# Mutating a minibinder against archease

The target is bacterial protein archease.

Target sequence: MKPVARAIVDARQIRSRYEIIEHTADIGIRVRAKNPEELFALAACAMFDLMVDISKVKPEKKAEVSLKADGFEELLVTWLNELVFRADVTGMFFSRFEVDSVTETSVEGSVMGEPYDAQVHSIGENVKAATYYQLEVSRTDDGWQAKVIFDV

Starting binder: MRRLLRRLRRARRRFRRQKREYLAAFEAGDLPLFLGEPPTKSSPDLKKAIRKYFSRRMFLRSERIIYEELER

Structure prediction before any mutation:
Amino acid sequence: MKPVARAIVDARQIRSRYEIIEHTADIGIRVRAKNPEELFALAACAMFDLMVDISKVKPEKKAEVSLKADGFEELLVTWLNELVFRADVTGMFFSRFEVDSVTETSVEGSVMGEPYDAQVHSIGENVKAATYYQLEVSRTDDGWQAKVIFDV
Amino acid sequence: MRRLLRRLRRARRRFRRQKREYLAAFEAGDLPLFLGEPPTKSSPDLKKAIRKYFSRRMFLRSERIIYEELER
């Protein structure tokens, strides 16, 4: 019995799936999704697309991620910041995001990418953290939306 | 004031517990399996990175808690 990832997001779809929010020295994203799993996958993928051209990042090495928090807002910020931490300490960029399940208190998924290579990868924003500033995670008529502002 | 301090203490306890778990994995040699890829940082730099990561998480969470309580 093997669960299938509920949402998969990668470079092929991301460019049309988020809006960039710019406000003075800060940058952020807005994403819309049909369910929370897709919302988390899109938010992570958009965040990495800000940091690097993810179309140039091969999704070759996989890491599993399992996290808990209290509520969708804290959970989303925790999810994004864990990925920033993992990318930093391993020297990786991620370009494929598979989210198996999201509840109000937990996220299960995996991320795929490769080590940074200055001859291949084009660096964009230096995202230091996802923040709670003006954070939105809400249901919509057609699904879900999120707004996240990053510390850069 | 009482609610603000309770919320901050609760968050701090949770983050300290989680940090202990990451540091324990580091000391046990389990961190490469946990991360799914070997870290590129040296052992002292990686321990420092774990501490910095949890300090930043606590800082961000406390800012939100303070903002919410001031809006009341």
């Amino acid at each position: 019995m093997k669960p299938v990832a509920r949402a998969i997001v990668d470079a092929r779809q991301i460019r049309s799936r988020y809006e960039i929010i710019e406000h003075t020295a800060d940058i952020g994203i807005r994403v819309r999704a049909k369910n929370p799993e897709e919302l988390f996958a899109l938010a992570a993928c958009a965040m990495f697309d800000l940091m690097v051209d993810i179309s140039k990042v091969k999704p070759e090495k996989k890491a599993e991620v399992s996290l808990k928090a209290d509520g969708f807002e804290e959970l989303l910020v925790t999810w994004l910041n864990e990925l920033v931490f993992r990318a930093d300490v391993t020297g990786m960029f991620f370009s494929r995001f598979e989210v198996d399940s999201v509840t109000e208190t937990s996220v299960e998924g995996s991320v795929m990418g490769e080590p940074y290579d200055a001859q291949v990868h084009s660096i964009g924003e230096n995202v230091k953290a996802a923040t709670y500033y003006q954070l939105e995670v809400s249901r919509t008529d057609d699904g879900w939306q999120a707004k996240v502002i990053f510390d850069v | 004031m009482r609610r603000l301090l309770r919320r901050l203490r609760r968050a701090r306890r949770r983050f300290r517990r989680q940090k202990r778990e990451y540091l324990a994995a580091f000391e046990a040699g389990d961190l490469p399996l946990f991360l799914g890829e070997p870290p590129t940082k040296s052992s002292p730099d990686l321990k420092k990175a774990i501490r910095k990561y949890f300090s930043r998480r606590m800082f961000l969470r406390s800012e939100r808690i303070i903002y919410e309580e001031l809006e009341r």

Nothing here is measured in the laboratory; all structures and effects on binding are computed predictions.

## Y53F

Problem: Is the interaction with the target likely to be reinforced by Y53F?

Solution: No, it is likely left as is. On binder helix 3, Y53 hydrogen-bonds to target E82 and rests against N81, E82 and F85. Phenylalanine loses the E82 contacts but keeps the others, suggesting that the hydroxyl is dispensable. The starting design remains the incumbent, the best so far.

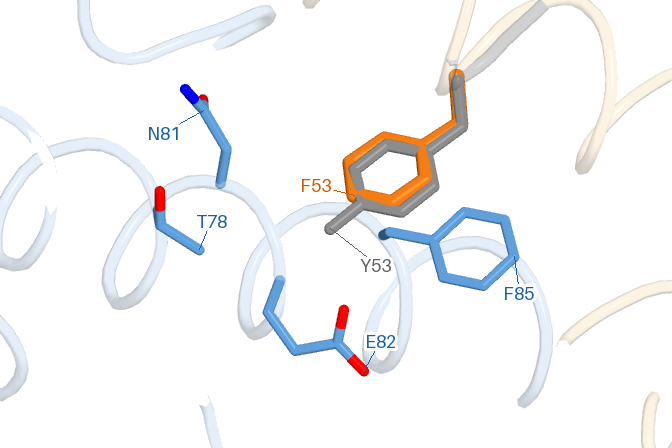
Y53F near target N81, E82 and F85, with the old side chain gray, the new one orange and target residues blue. In every panel, a dashed line is a polar contact in that particular model; only those that persist from model to model count as bonds in the text.

## L46I, R57D and R64E

Problem: Say what L46I, R57D and R64E do to the modelled interaction.

Solution: They loosen it greatly and are dropped. On helix 3, I46 loses leucine's contact with target V89, although D57 gains a hydrogen bond to N81. E64 gives up a salt bridge to target E73 and a hydrogen bond to the Y132 backbone. Acid beside acid may repel, but no mutation is tested alone.

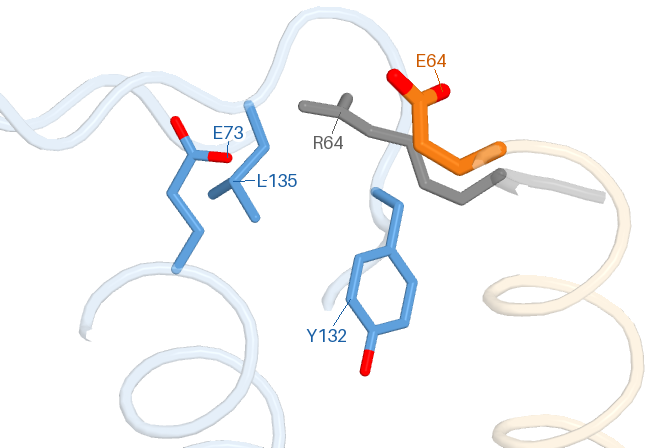
R64E near target E73 and Y132.

## Y53K, R56K and R64K

Problem: State how Y53K, R56K and R64K alter the predicted interaction.

Solution: It is sharply diminished, so the incumbent stays. The binder shifts position. K53 forms a salt bridge with target E82, but K56 and K64 have no lasting contacts, forfeiting the arginines' bridges to D151 and E73. Keeping a charge does not guarantee keeping its partner.

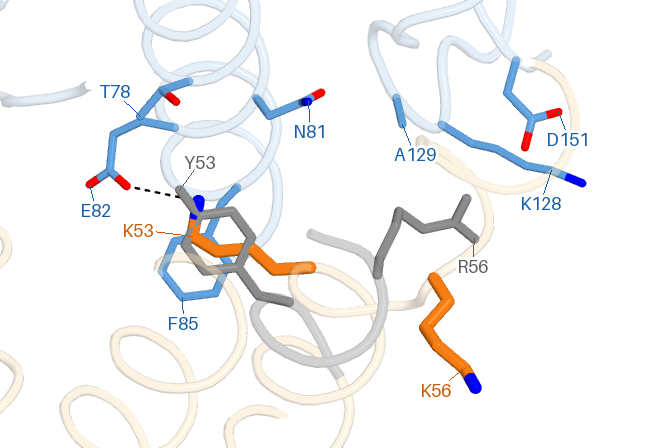
Y53K and R56K near target E82, F85, K128 and D151.

## E37Q

Problem: Is E37Q likely to reinforce the interaction?

Solution: Yes, and this variant becomes the incumbent. Loop residue E37 lies against target K61, T90 and M92, with a salt bridge to K61. Glutamine keeps the packing without the bridge. Perhaps a neutral amide is easier to shield from water here than a charge.

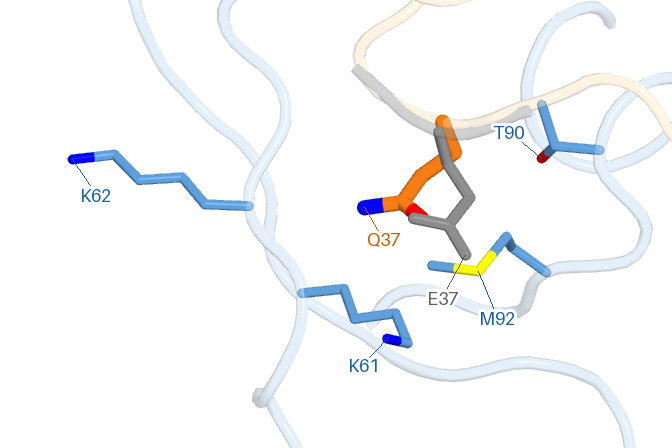
E37Q near target K61, T90 and M92.

## F15H, Y22F and L46V

Problem: Say what F15H, Y22F and L46V are expected to do to the interaction.

Solution: They loosen it severely and are discarded. The binder can no longer be placed reliably. In the incumbent, F15 on helix 1 grazes target E74, Y22 hydrogen-bonds to E82 and packs against F85, and L46 meets V89. Losing the hydroxyl or shortening the leucine could each contribute.

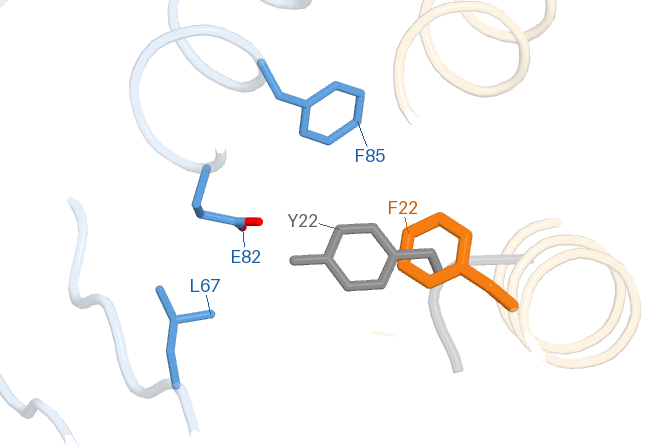
Y22F near target E82 and F85.

## L46R, R56H and E68I

Problem: State how L46R, R56H and E68I alter the computed interaction.

Solution: It is greatly diminished, and the incumbent stands. No dependable binding arrangement emerges. E68I removes an acid near target E73, but L46R puts a charge where leucine meets nonpolar V89, and histidine may be too short for R56's current hydrogen bond to the target K128 backbone.

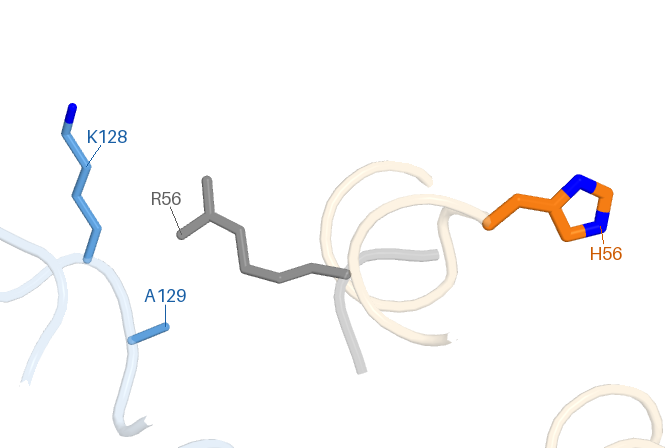
R56H near target K128 and A129, with the variant overlaid on the earlier design's pose.

## R61Y

Problem: Is R61Y likely to reinforce the interaction?

Solution: No, it is likely unchanged, and R61 stays. Tyrosine preserves this helix 3 position's packing against target E74 and Y132 while losing the salt bridge to E74. The packing appears to be enough.

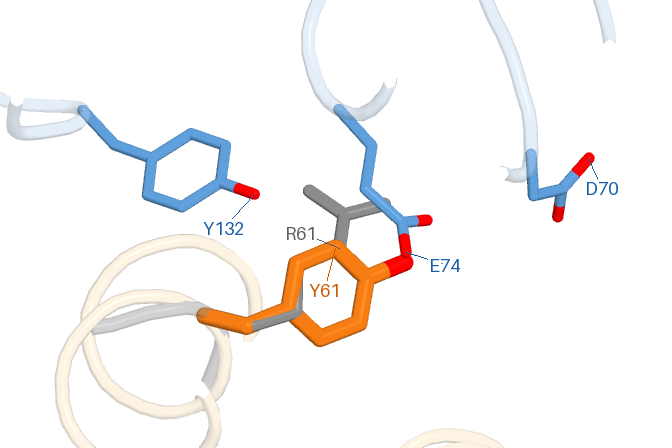
R61Y near target E74 and Y132.

## R14K, T40A and R61L

Problem: Say what R14K, T40A and R61L do to the predicted interaction.

Solution: They tighten it, giving a new incumbent. On helix 1, K14 bridges to target D70 and E74, where arginine reaches only E74. In the loop, A40 loses threonine's side-chain hydrogen bond to target V89 but retains the backbone one and the T90 contact. L61 packs against target E74 and Y132 without a salt bridge. K14's extra partner may help, but the credit is shared.

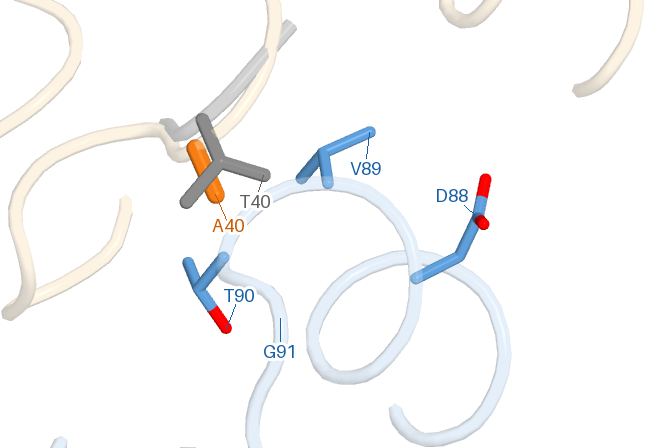
T40A near target V89 and T90.

## K14D, R57W and L60M

Problem: State how K14D, R57W and L60M alter the modelled interaction.

Solution: It is heavily diminished, so none is kept. The binder's placement becomes uncertain. D14 would bring a negative charge to target D70 and E74, a plausible source of repulsion. Meanwhile, bulky tryptophan replaces an arginine that only brushes target T78, and methionine replaces the leucine against T131 and Y132.

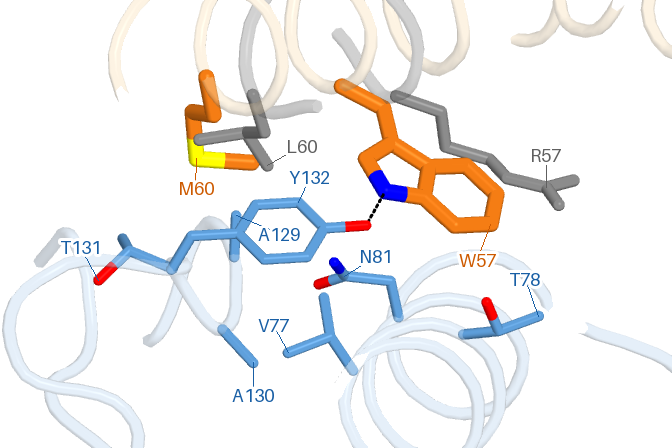
L60M and R57W near target T78, N81, T131 and Y132.

## L46M, Y53H and R64K

Problem: Are L46M, Y53H and R64K likely to reinforce the interaction?

Solution: No, they likely leave it as is, and the incumbent remains. M46 still meets target V89. H53 loses some packing but keeps a hydrogen bond to E82 and contact with F85, while K64 retains the E73 bridge and Y132 contact. Each replacement seems to cover its predecessor's main job.

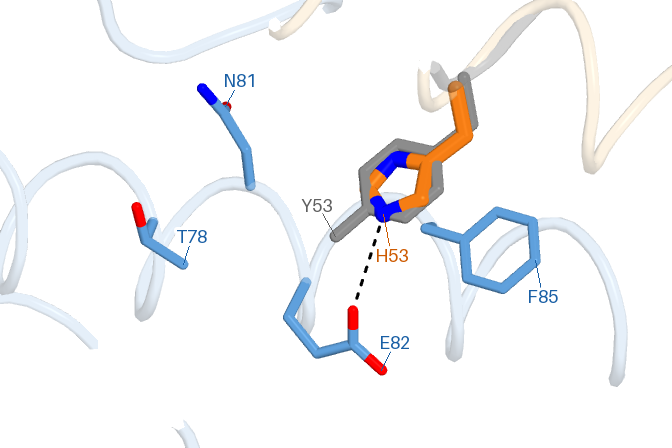
Y53H near target E82 and F85.

## R64M

Problem: Say what R64M does to the computed interaction.

Solution: Nothing notable; the interaction holds, and R64 stays. Methionine loses the bridge to target E73 but still lies against Y132. A long side chain beside that ring apparently suffices without a charge.

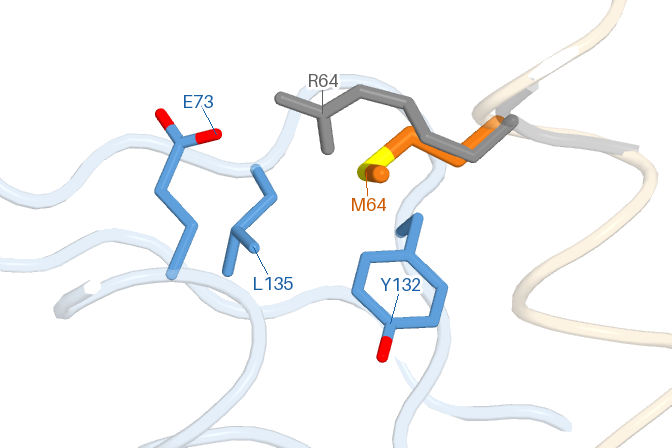
R64M near target E73 and Y132.

## R10K, F34I and R64K

Problem: State how R10K, F34I and R64K alter the predicted interaction.

Solution: It is enhanced, and this variant takes over as incumbent. K10 drops arginine's faint contact with target D70. On helix 2, I34 hydrogen-bonds through its backbone to target R86, which F34 only skims. K64 keeps the E73 bridge and Y132 contact, and adds packing against E73. The cause is unclear, since both new contacts also appear in variants that bring no gain.

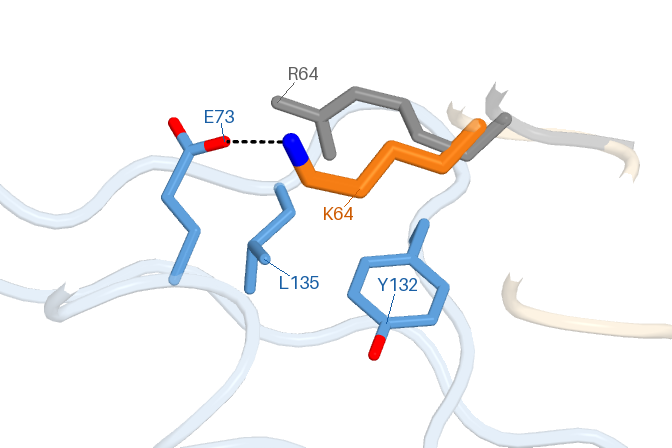
R64K near target E73 and Y132.

## F26L

Problem: Is F26L likely to reinforce the interaction?

Solution: No, it is likely left as is, and F26 stays. Neither side chain at this helix 1 position makes lasting contact with the target, which probably explains the indifference.

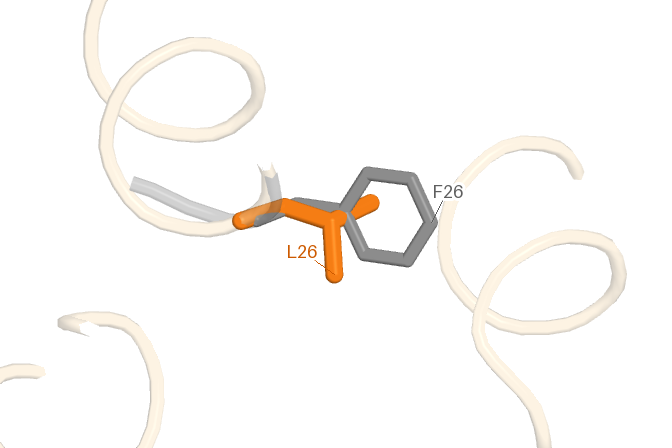
F26L, with no target residue close enough to draw.

## Y22N

Problem: Say what Y22N does to the modelled interaction.

Solution: It loosens it and is set aside. Asparagine loses both tyrosine's hydrogen bond to target E82 and its packing against F85. Polar contacts rearrange elsewhere without compensating. Tyrosine's combination of reach, ring and hydroxyl seems to suit this spot.

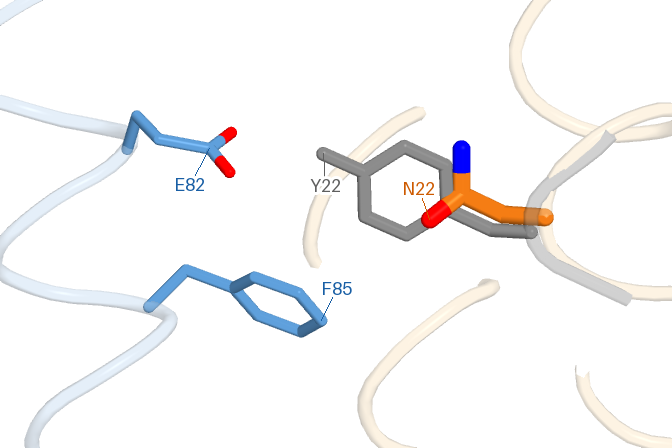
Y22N near target E82 and F85.

## R57M

Problem: State how R57M alters the predicted interaction.

Solution: It is essentially unaltered, so R57 stays. Methionine settles against target T78 and N81, where arginine only brushes T78. Added contact need not bring a gain.

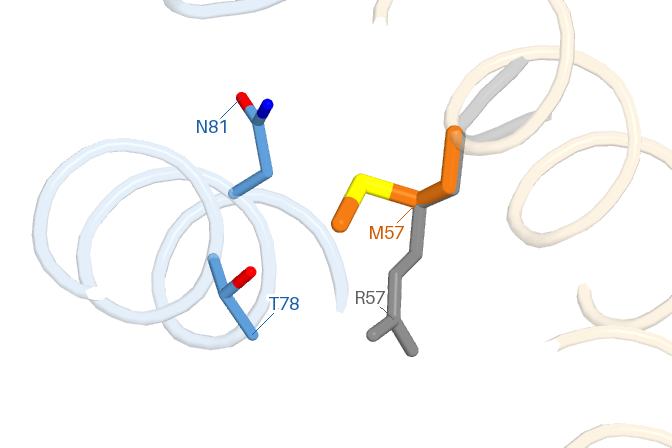
R57M near target T78 and N81.

## L35F, K41V and L46Y

Problem: Are L35F, K41V and L46Y likely to reinforce the interaction?

Solution: No, they likely undermine it and are dropped. On helix 2, F35 keeps target T90 but trades V89 for R86, while Y46 still meets V89. In the loop, V41 loses lysine's salt bridge to target D88 and most of its packing. That loss is a plausible, unisolated cause.

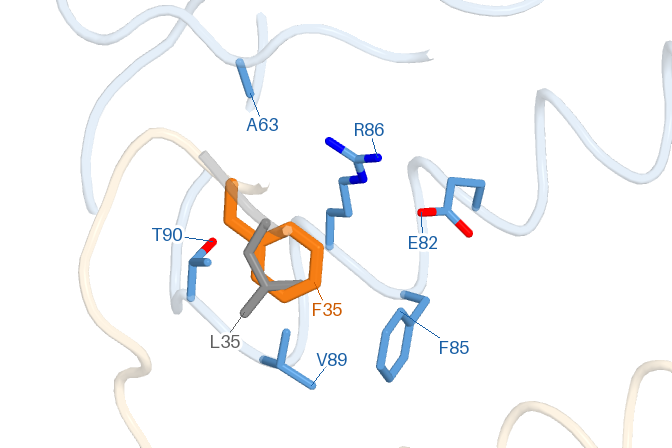
L35F near target R86, V89 and T90.

## P39Y, A40H and L61K

Problem: Say what P39Y, A40H and L61K do to the computed interaction.

Solution: They loosen it greatly, and the incumbent stays. The binder shifts. Y39 loses proline's light touch on target V89 and T90, and H40 loses the V89 backbone bond and T90 packing. Binder K61 gains a bridge to target E74 but gives up packing there and on Y132. The larger loop residues may not fit.

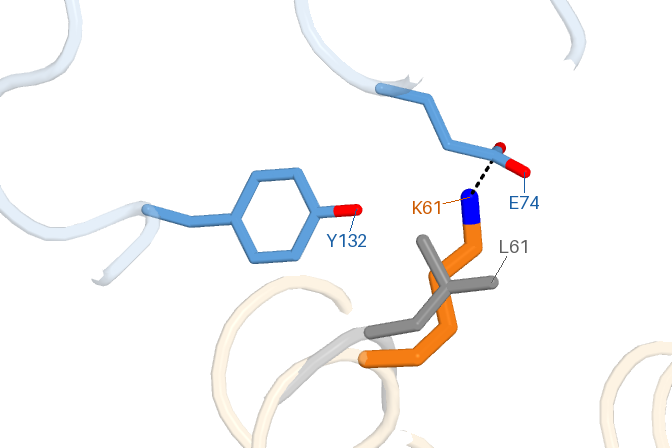
L61K near target E74 and Y132.

## K14H, Q37D and P39L

Problem: State how K14H, Q37D and P39L alter the modelled interaction.

Solution: It is diminished, so none is adopted. H14 loses the bridges to target D70 and E74. D37 forms a bridge to target K61 but loses glutamine's packing, and L39 only grazes T90. As with E37Q, packing at binder position 37 may matter more than charge pairing.

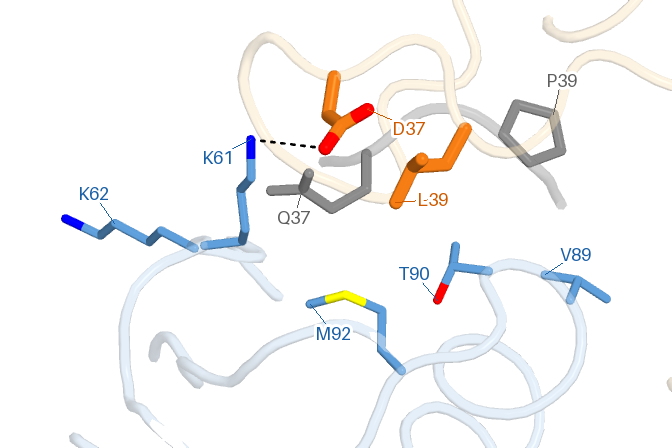
Q37D and P39L near target K61, T90 and M92.

## L35V, I50T and L60Y

Problem: Are L35V, I50T and L60Y likely to reinforce the interaction?

Solution: No, they likely undermine it severely, and the incumbent remains. No trustworthy placement is found. All three alter nonpolar contacts: valine shortens the side chain against target V89 and T90, threonine adds polarity beside F85, and tyrosine adds bulk beside T131 and Y132. Their separate effects are unknown.

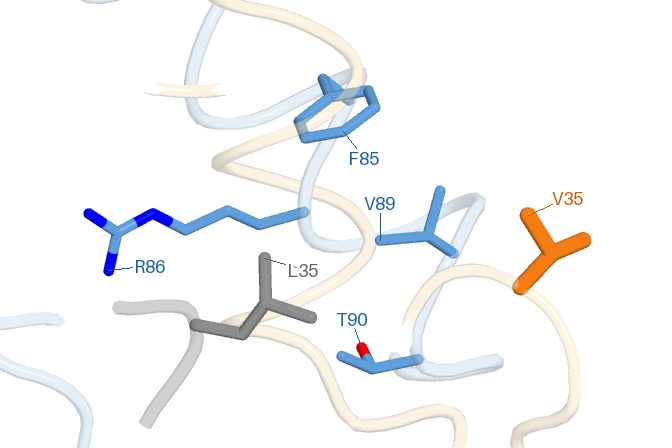
L35V near target V89 and T90, with the variant overlaid on the earlier design's pose.

## What the target wants

The best design carries R10K, R14K, F34I, E37Q, T40A, R61L and R64K. Its interface is modelled with confidence, and it is predicted to bind far better than the start.

Final binder: MRRLLRRLRKARRKFRRQKREYLAAFEAGDLPLILGQPPAKSSPDLKKAIRKYFSRRMFLLSEKIIYEELER

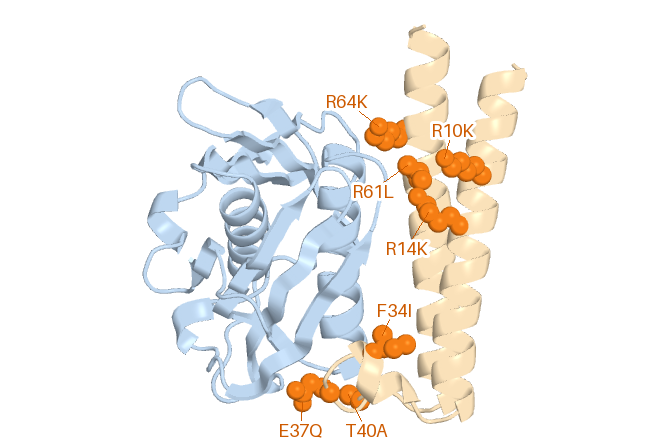
The final complex, with the target pale blue, the binder pale orange and side chains that differ from the start as orange spheres.

Around target F85, V89 and T90, the predictions favor nonpolar binder residues L35, L46 and I50, with Y22 also reaching E82. Binder position 53 tolerates several rings against F85. In the binder loop, they favor neutral Q37 against target K61, T90 and M92, and a small residue at 40 whose backbone pairs with V89.

The favored design places binder K14 by target D70 and E74, K41 by D88, and R56 by the K128 backbone. Binder L60, L61 and K64 pack around target Y132, and charge appears optional at 61 and 64.

The predictions argue against shortening Y22. More tentatively, because these mutations come in groups, they disfavor acids at binder positions 14 and 64, bulk at 39 and 40, replacing K41 or L60, and trading packing for a salt bridge.